Mutating an antibody Fv against a DUF4926 protein

A tyrosine on a β-strand, offering both an aromatic face and a hydroxyl, marked the site on this DUF4926 domain-containing protein from Cyanophyceae. All structures and binding outcomes here were computed predictions, not laboratory measurements.

Target: MTQPKLLDTVALLIKLPSDRLSLVEENSLALEELPIGLVGTIVHIYDRDDALCRYLVEFSDSQGREYAMATLQAQDFLVLQYELVTV

Starting Fv: VH: EVQLVQSGAEVKKPGASVKVSCKASGYTRIFKEYHWVRQAPGQGLEWIGGILVNDRFTYYRRKFQGRVTMTADTSTSTVYMELSSLRSEDTAVYYCARVRPPGRYRLIVIYYWGQGTLVTVSS VL: DVQVTQSPSSLSASVGDRVTITCRSSQSLLGPDGYIYLSWYLHKPGKAPQLLIYDASSRASGVPDRFSGSGSGTDFTLTISSLQPEDFATYYCLQSKSSPMTFGQGTKVEIK

This is the structural model for those sequences.
Amino acid sequence: MTQPKLLDTVALLIKLPSDRLSLVEENSLALEELPIGLVGTIVHIYDRDDALCRYLVEFSDSQGREYAMATLQAQDFLVLQYELVTV
Amino acid sequence: EVQLVQSGAEVKKPGASVKVSCKASGYTRIFKEYHWVRQAPGQGLEWIGGILVNDRFTYYRRKFQGRVTMTADTSTSTVYMELSSLRSEDTAVYYCARVRPPGRYRLIVIYYWGQGTLVTVSS
Amino acid sequence: DVQVTQSPSSLSASVGDRVTITCRSSQSLLGPDGYIYLSWYLHKPGKAPQLLIYDASSRASGVPDRFSGSGSGTDFTLTISSLQPEDFATYYCLQSKSSPMTFGQGTKVEIK
Repeated sequence: MTQPKLLDTVALLIKLPSDRLSLVEENSLALEELPIGLVGTIVHIYDRDDALCRYLVEFSDSQGREYAMATLQAQDFLVLQYELVTV
Repeated sequence: EVQLVQSGAEVKKPGASVKVSCKASGYTRIFKEYHWVRQAPGQGLEWIGGILVNDRFTYYRRKFQGRVTMTADTSTSTVYMELSSLRSEDTAVYYCARVRPPGRYRLIVIYYWGQGTLVTVSS
Repeated sequence: DVQVTQSPSSLSASVGDRVTITCRSSQSLLGPDGYIYLSWYLHKPGKAPQLLIYDASSRASGVPDRFSGSGSGTDFTLTISSLQPEDFATYYCLQSKSSPMTFGQGTKVEIK
């Protein structure tokens, strides 16, 4: 199994409650959870000798503006990979 | 802007514990990663550990594992570092620091620093 | 652990001098994201440390252009093109690619 990498696109496998989120704006959506299947990007990896890696995932709106961030474990998301195959 | 204000200087005996506070103001609900760094007299800067407040995830330098605990109180925007079983070599200025959240650069960097807290351990 | 080593440990210089400080990492600090996880800090006694350079060469907000950084792998340089009175301090590099984060031992820049 391939370990998640920086800049991987991922989809949530869990709901993320608001207390797990770092929001862009102080008042917006601070109380809203993020749904299963929401797509984000790995922007940082916290690697520790005695623990599983943690992954900072950024979720952006349709215009690419930062919306929210959360630190996740690998089991919390699915790495999405697309390859275009030349025929 | 984020400002970090630390608790005042402390004098402790060997074997005691100290708990240093670091209160944040400004954009405190945006990405909350804090680090603690110390400087002993005549020495360089030494990273102690970090805390991701919203995830309750802590990571400590191995030499401090078992003696250090980092916590946060989100209702007061305050992070704490507690160091137990103090020794004379723990005499240092302790700094809290906070990263600037990843923006368009997407690079986490320690940016905001508290004024420092002197902890003196003497008999 | 990733080790970073600064050179020199101290130097004496006059106002107006060009100063060069090096930092060597035991492992590459270039991430797969293209960022370089090396930063430089200035520290004066009784004051908080101050970020000067991040991403090896990017100046932090408000940092004068006499400060510049370079390097891309394991060998990094901080240059002060014309030393000013406020620049006498201790300078540290910090690697932040791997936990634990590690500072260099520091370079004290003193008045000649």

Numbering ran sequentially along each chain, with no antibody scheme. Antibody residues are labelled heavy or light, and the rest are the target's.

At the start, heavy Glu33 hydrogen-bonded to Tyr46, while heavy Leu52 and heavy Tyr59 leaned on it. Heavy Phe57 lay against Arg48 and Arg54, heavy Arg106 paired with Glu58, and light CDR1 covered Leu6 and Leu7.

In the first trial, heavy F31H strengthened the predicted association relative to the starting design. The phenylalanine, in CDR1, had rested on Ser22, Leu56 and Met69. Histidine kept Leu56 and hydrogen-bonded to Tyr46, although the backbone of heavy Arg29 lost its bond to Glu26. A smaller, polar ring probably suited the tyrosine's surroundings, and this became the current lead.

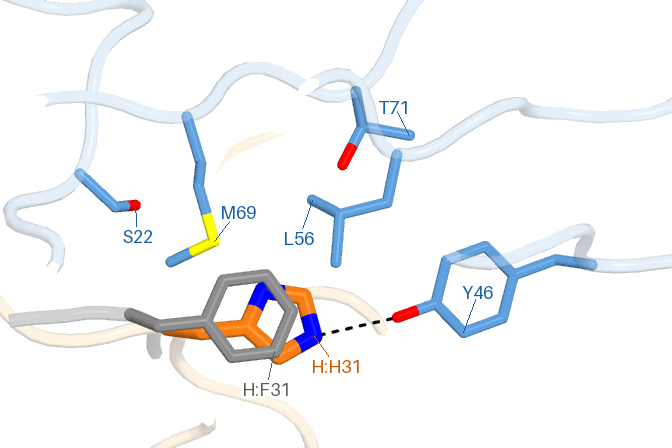
Heavy F31H near Tyr46, Leu56 and Met69, with the old side chain gray, the new one orange and target residues blue. The close-ups each come from a single predicted structure, whose polar contacts are dashed; some don't hold up in repeat predictions, and the text doesn't count them.

Modelling heavy H31Y+L52Y+R104N suggested poorer binding. Heavy His31 and heavy Leu52 had both engaged Tyr46, whereas heavy Arg104 had no consistent partner. The variant could not be placed reliably, so crowding of Tyr46 by two larger rings was only a guess.

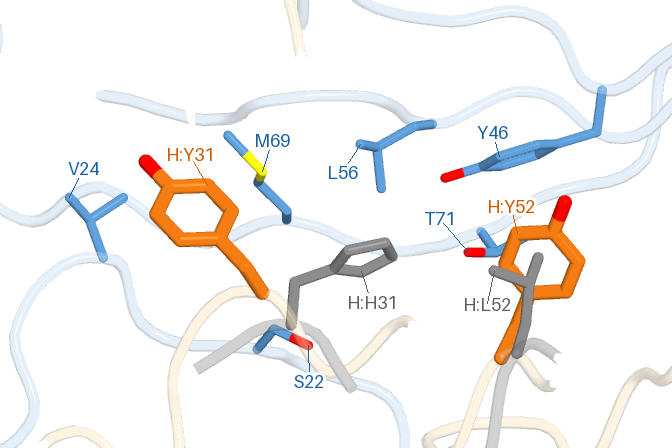
Heavy H31Y+L52Y around Tyr46, Leu56, Met69 and Thr71.

There was reason to expect that heavy R106K made binding neither stronger nor weaker. At this CDR3 position, lysine kept the salt bridges to Glu58 and Glu66, and lay against Glu66 instead of Val43. Positive charge seemed to matter more than the group carrying it. The current lead kept arginine.

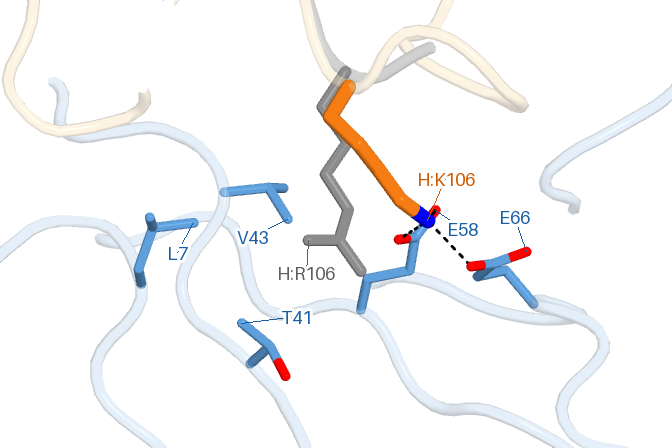
Heavy R106K beside Val43, Glu58 and Glu66.

The heavy R29Y variant showed reduced predicted binding. The CDR1 arginine had lain along Leu23, their backbones joined by a hydrogen bond. Tyrosine could in principle make the same bond, so its stiff ring may have fitted badly, but there was no dependable pose to check.

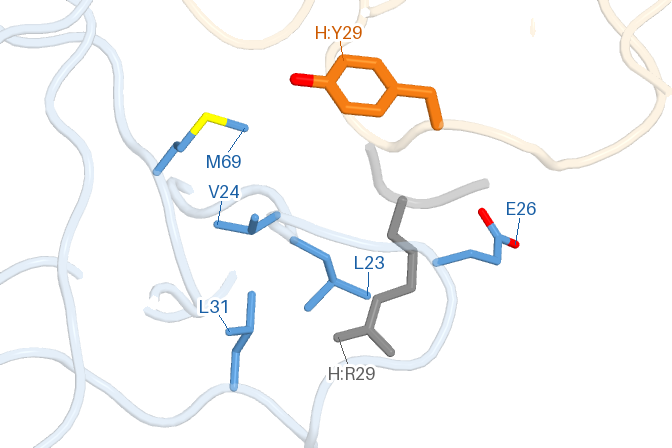
Heavy R29Y laid onto the earlier design's pose, near Leu23, Val24 and Glu26.

Relative to the current lead, heavy T28R weakened the computed association. The threonine had sat against Glu26, where an arginine might have formed a salt bridge. The variant's placement was uncertain, and the contacts did not explain the loss.

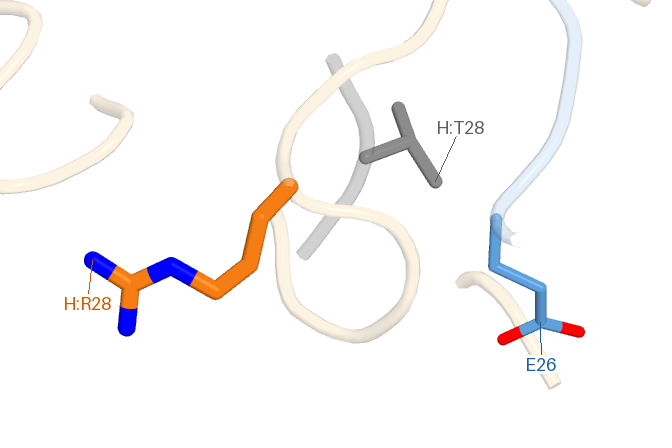
Heavy T28R next to Glu26.

The calculation for heavy I30F+T58W pointed to better binding. In CDR1, phenylalanine kept isoleucine's contacts with Glu25 and Glu26 and also reached Leu23. In CDR2, tryptophan preserved the backbone hydrogen bond to Arg48, while heavy Asn54 lost its bond to Ser22. Extra nonpolar contact may have helped, though neither mutation could be credited alone. Both were carried forward.

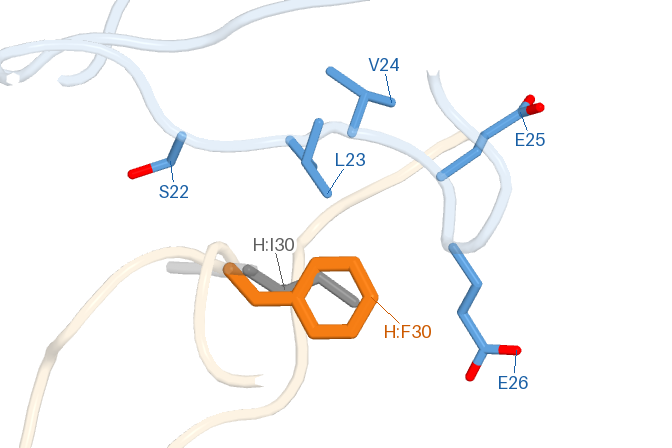
Heavy I30F alongside Leu23, Glu25 and Glu26.

Heavy Y59F was expected to make binding stronger. The CDR2 tyrosine had touched Tyr46 and Arg48, and phenylalanine touched only Tyr46. The hydroxyl had made no evident hydrogen bond to the target, so removing it perhaps spared the cost of stripping away its water. The mutation joined the current lead.

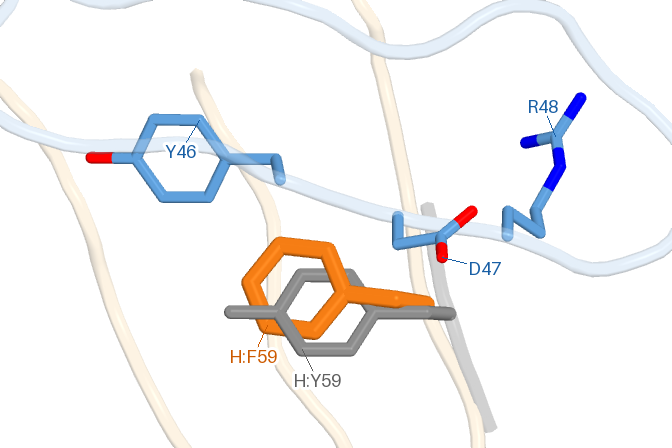
Heavy Y59F with Tyr46, Asp47 and Arg48.

The heavy G103H variant showed essentially unchanged binding in the prediction. The CDR3 glycine had only grazed Val24 and Glu58, while histidine settled against Glu25. That contact apparently added little, and glycine stayed.

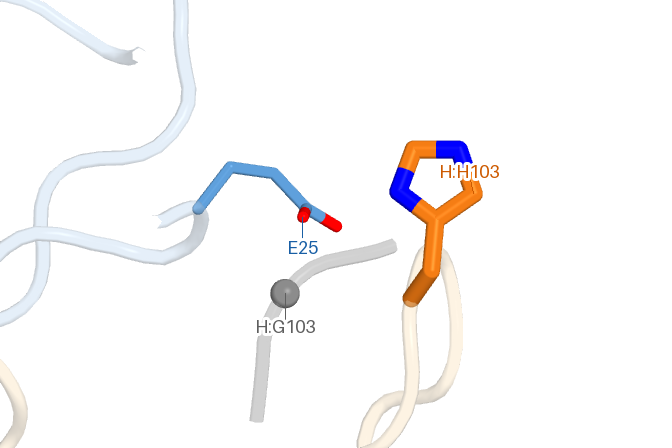
Heavy G103H near Glu25, with the old binder laid onto the new pose.

Against the current lead, heavy N54H+W58Q+I108F weakened the modelled association. Histidine reached Arg20, and glutamine kept the backbone bond to Arg48 but lost the packing that tryptophan had by then made there. In CDR3, phenylalanine held Leu56 but traded His44 for Met69, while heavy Pro102 came off Met69 and heavy Phe30 off Leu23. Any of these losses could have outweighed the gains.

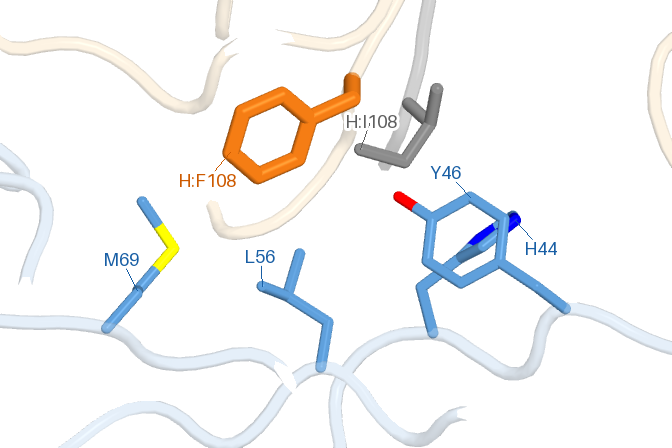
Heavy I108F among His44, Tyr46, Leu56 and Met69.

Modelling heavy E33I+I108L suggested far poorer binding. Heavy Ile33 still touched Tyr46 but could not supply glutamate's hydrogen bond, and heavy Leu108 let go of His44 and Leu56. Heavy His31 also lost Tyr46 and Leu56, and heavy Arg29 its backbone bond to Leu23. Depriving Tyr46 of polar partners was a plausible cause, though the mutations were not tested separately.

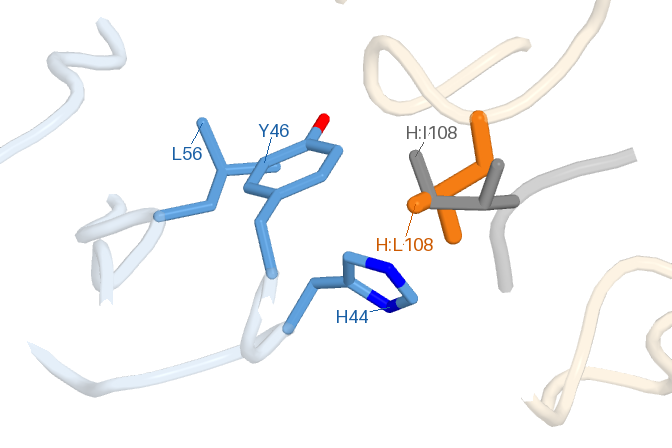
Heavy I108L with His44, Tyr46 and Leu56.

There was reason to expect that heavy R29K+F30W+F57L made binding much weaker. Lysine kept the backbone bond to Leu23 without arginine's packing, and tryptophan merely brushed the loop where heavy Phe30 had rested. Heavy Leu57 retained Arg54 but gave up Tyr46 and Arg48. The fit seemed to loosen in both CDR1 and CDR2.

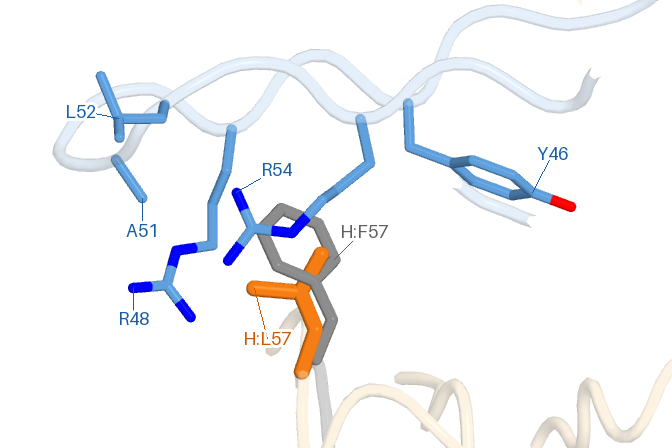
Heavy F57L facing Tyr46, Arg48 and Arg54.

The heavy F57D variant showed sharply reduced predicted binding. Aspartate formed salt bridges with Arg48 and Arg54, and neighbouring CDR2 residues gained polar contacts with Arg20 and Ser22. But the ring that had spanned Tyr46 and both arginines was gone. Salt bridges must repay the cost of desolvating their charges, and these apparently could not replace a broad aromatic face.

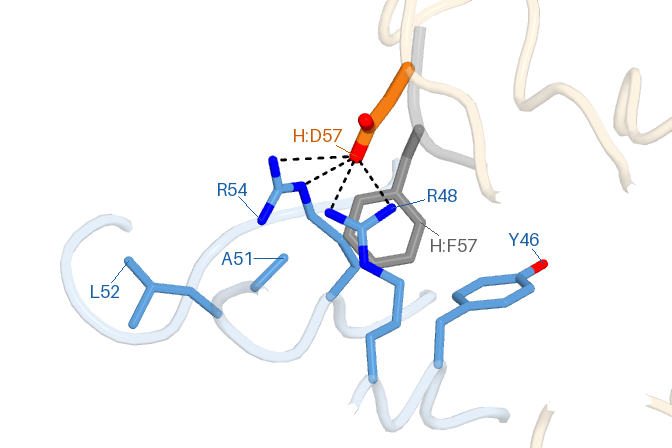
Heavy F57D beside Tyr46, Arg48 and Arg54.

Relative to the current lead, heavy L52F greatly weakened the computed association. The CDR2 leucine had fitted against Tyr46, and phenylalanine gave no trustworthy pose. Together with the earlier variant carrying tyrosine here, this suggested too little room for a ring.

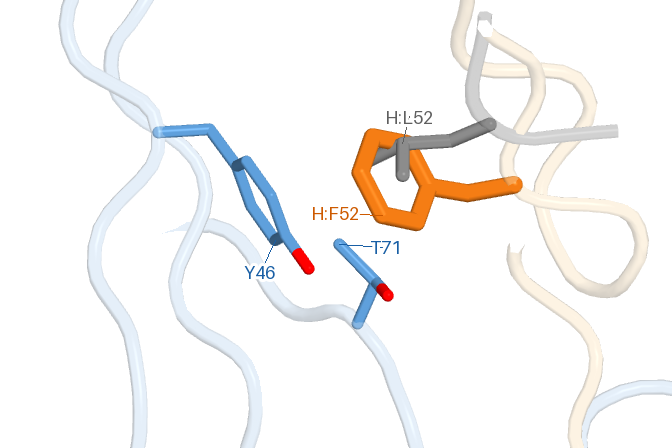
Heavy L52F near Tyr46 and Thr71.

The calculation for heavy W58T+G103E indicated poorer binding. Threonine kept the backbone bond to Arg48 but lost tryptophan's packing against it, while the new glutamate just reached Glu25. Lost surface, repulsion between acids, or both could have been responsible.

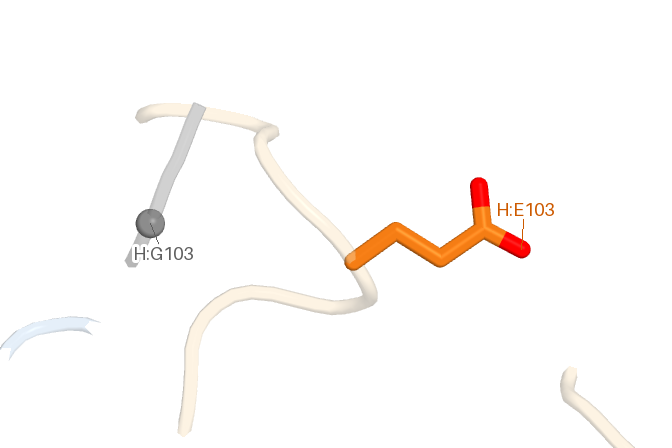
Heavy G103E, with the old binder laid onto the new pose and no target residue close enough to draw.

Heavy F30G+N54V+P101L was expected to make binding stronger. Glycine surrendered the ring's contacts with Leu23, Glu25 and Glu26, and valine, like asparagine before it, hardly met the target. In CDR3, where proline had only skimmed Val24, leucine took over Met69 from heavy Pro102. That hydrophobic pairing or a more flexible CDR1 might have explained the gain, but neither was isolated. All three entered the current lead.

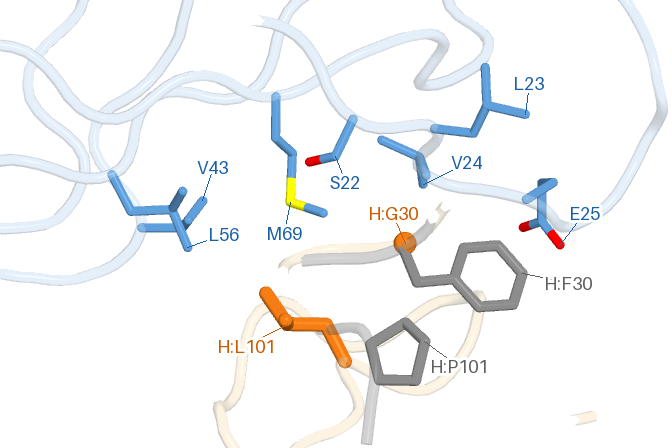
Heavy F30G+P101L around Leu23, Val24, Glu25 and Met69.

The light Y37W variant showed about the same predicted binding. The CDR1 tyrosine had scarcely reached Leu6. Tryptophan lay against His44, but heavy Leu101 lost Met69, so gain and loss may have cancelled. Tyrosine was retained.

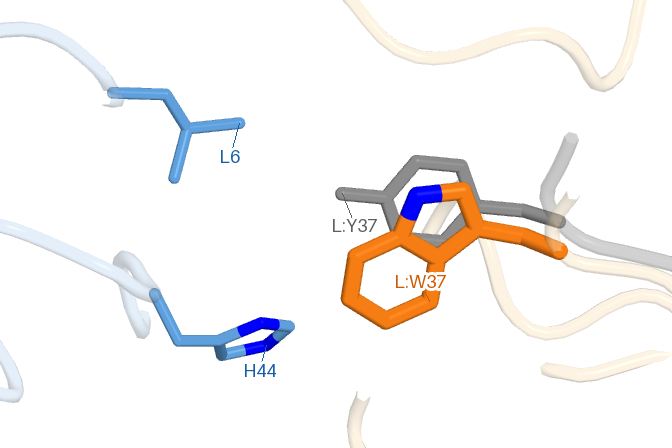
Light Y37W with Leu6 and His44.

Compared with the current lead, heavy G103K did not appreciably alter the modelled association. Neither glycine nor lysine held a lasting contact with the target, so the added charge presumably found no partner. It was not kept.

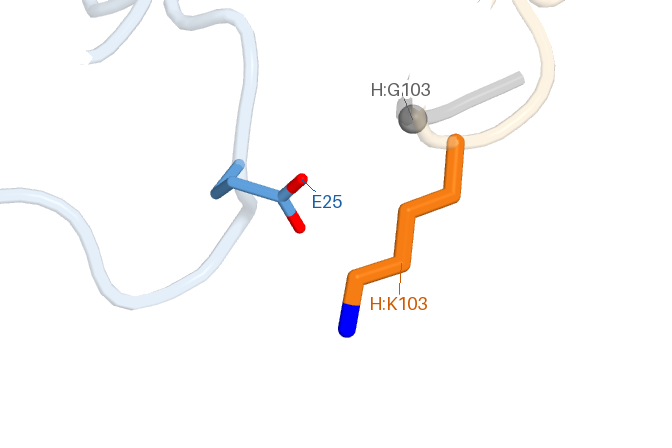
Heavy G103K in the vicinity of Glu25.

The best design overall differed from the start by heavy I30G+F31H+N54V+T58W+Y59F+P101L. It was predicted to bind far better than the start, with a confidently modelled interface.

Final Fv: VH: EVQLVQSGAEVKKPGASVKVSCKASGYTRGHKEYHWVRQAPGQGLEWIGGILVVDRFWFYRRKFQGRVTMTADTSTSTVYMELSSLRSEDTAVYYCARVRLPGRYRLIVIYYWGQGTLVTVSS VL: DVQVTQSPSSLSASVGDRVTITCRSSQSLLGPDGYIYLSWYLHKPGKAPQLLIYDASSRASGVPDRFSGSGSGTDFTLTISSLQPEDFATYYCLQSKSSPMTFGQGTKVEIK

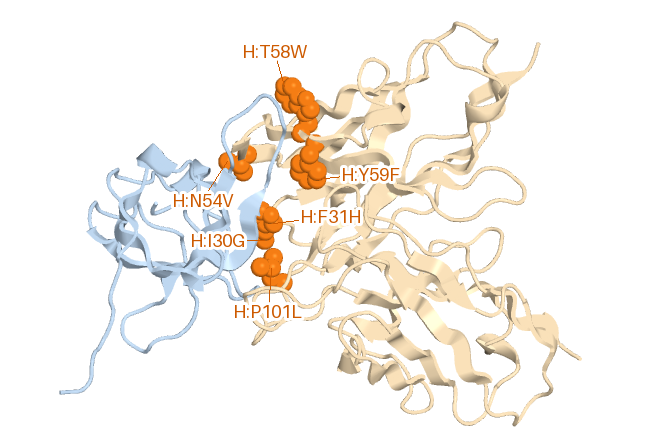
The final complex, with the target pale blue, the binder pale orange and side chains that differ from the start as orange spheres.

The predictions favored a binder that enclosed Tyr46, with hydrogen bonds from heavy His31 and heavy Glu33 and nonpolar surface from heavy Leu52, heavy Phe57 and heavy Phe59. Arg48 and Arg54 were better served by a ring at heavy position 57 than by an opposite charge, and heavy Trp58 added cover over Arg48. Glu58 and Glu66 accepted either arginine or lysine at heavy position 106. Heavy Arg29 held Leu23, and light Pro32 and light Asp33 covered Leu6. Aliphatic side chains completed the favored arrangement, heavy Leu101 on Met69 and heavy Ile108 on His44 and Leu56, although these, like heavy positions 33 and 58, were varied only in combination.

The predictions argued against rings at heavy position 52, tyrosine at heavy 29, arginine at heavy 28, and combinations that removed the hydrogen bonds to Tyr46 or the ring at heavy 57. The larger side chains tried at heavy 103 and light 37 brought no predicted gain.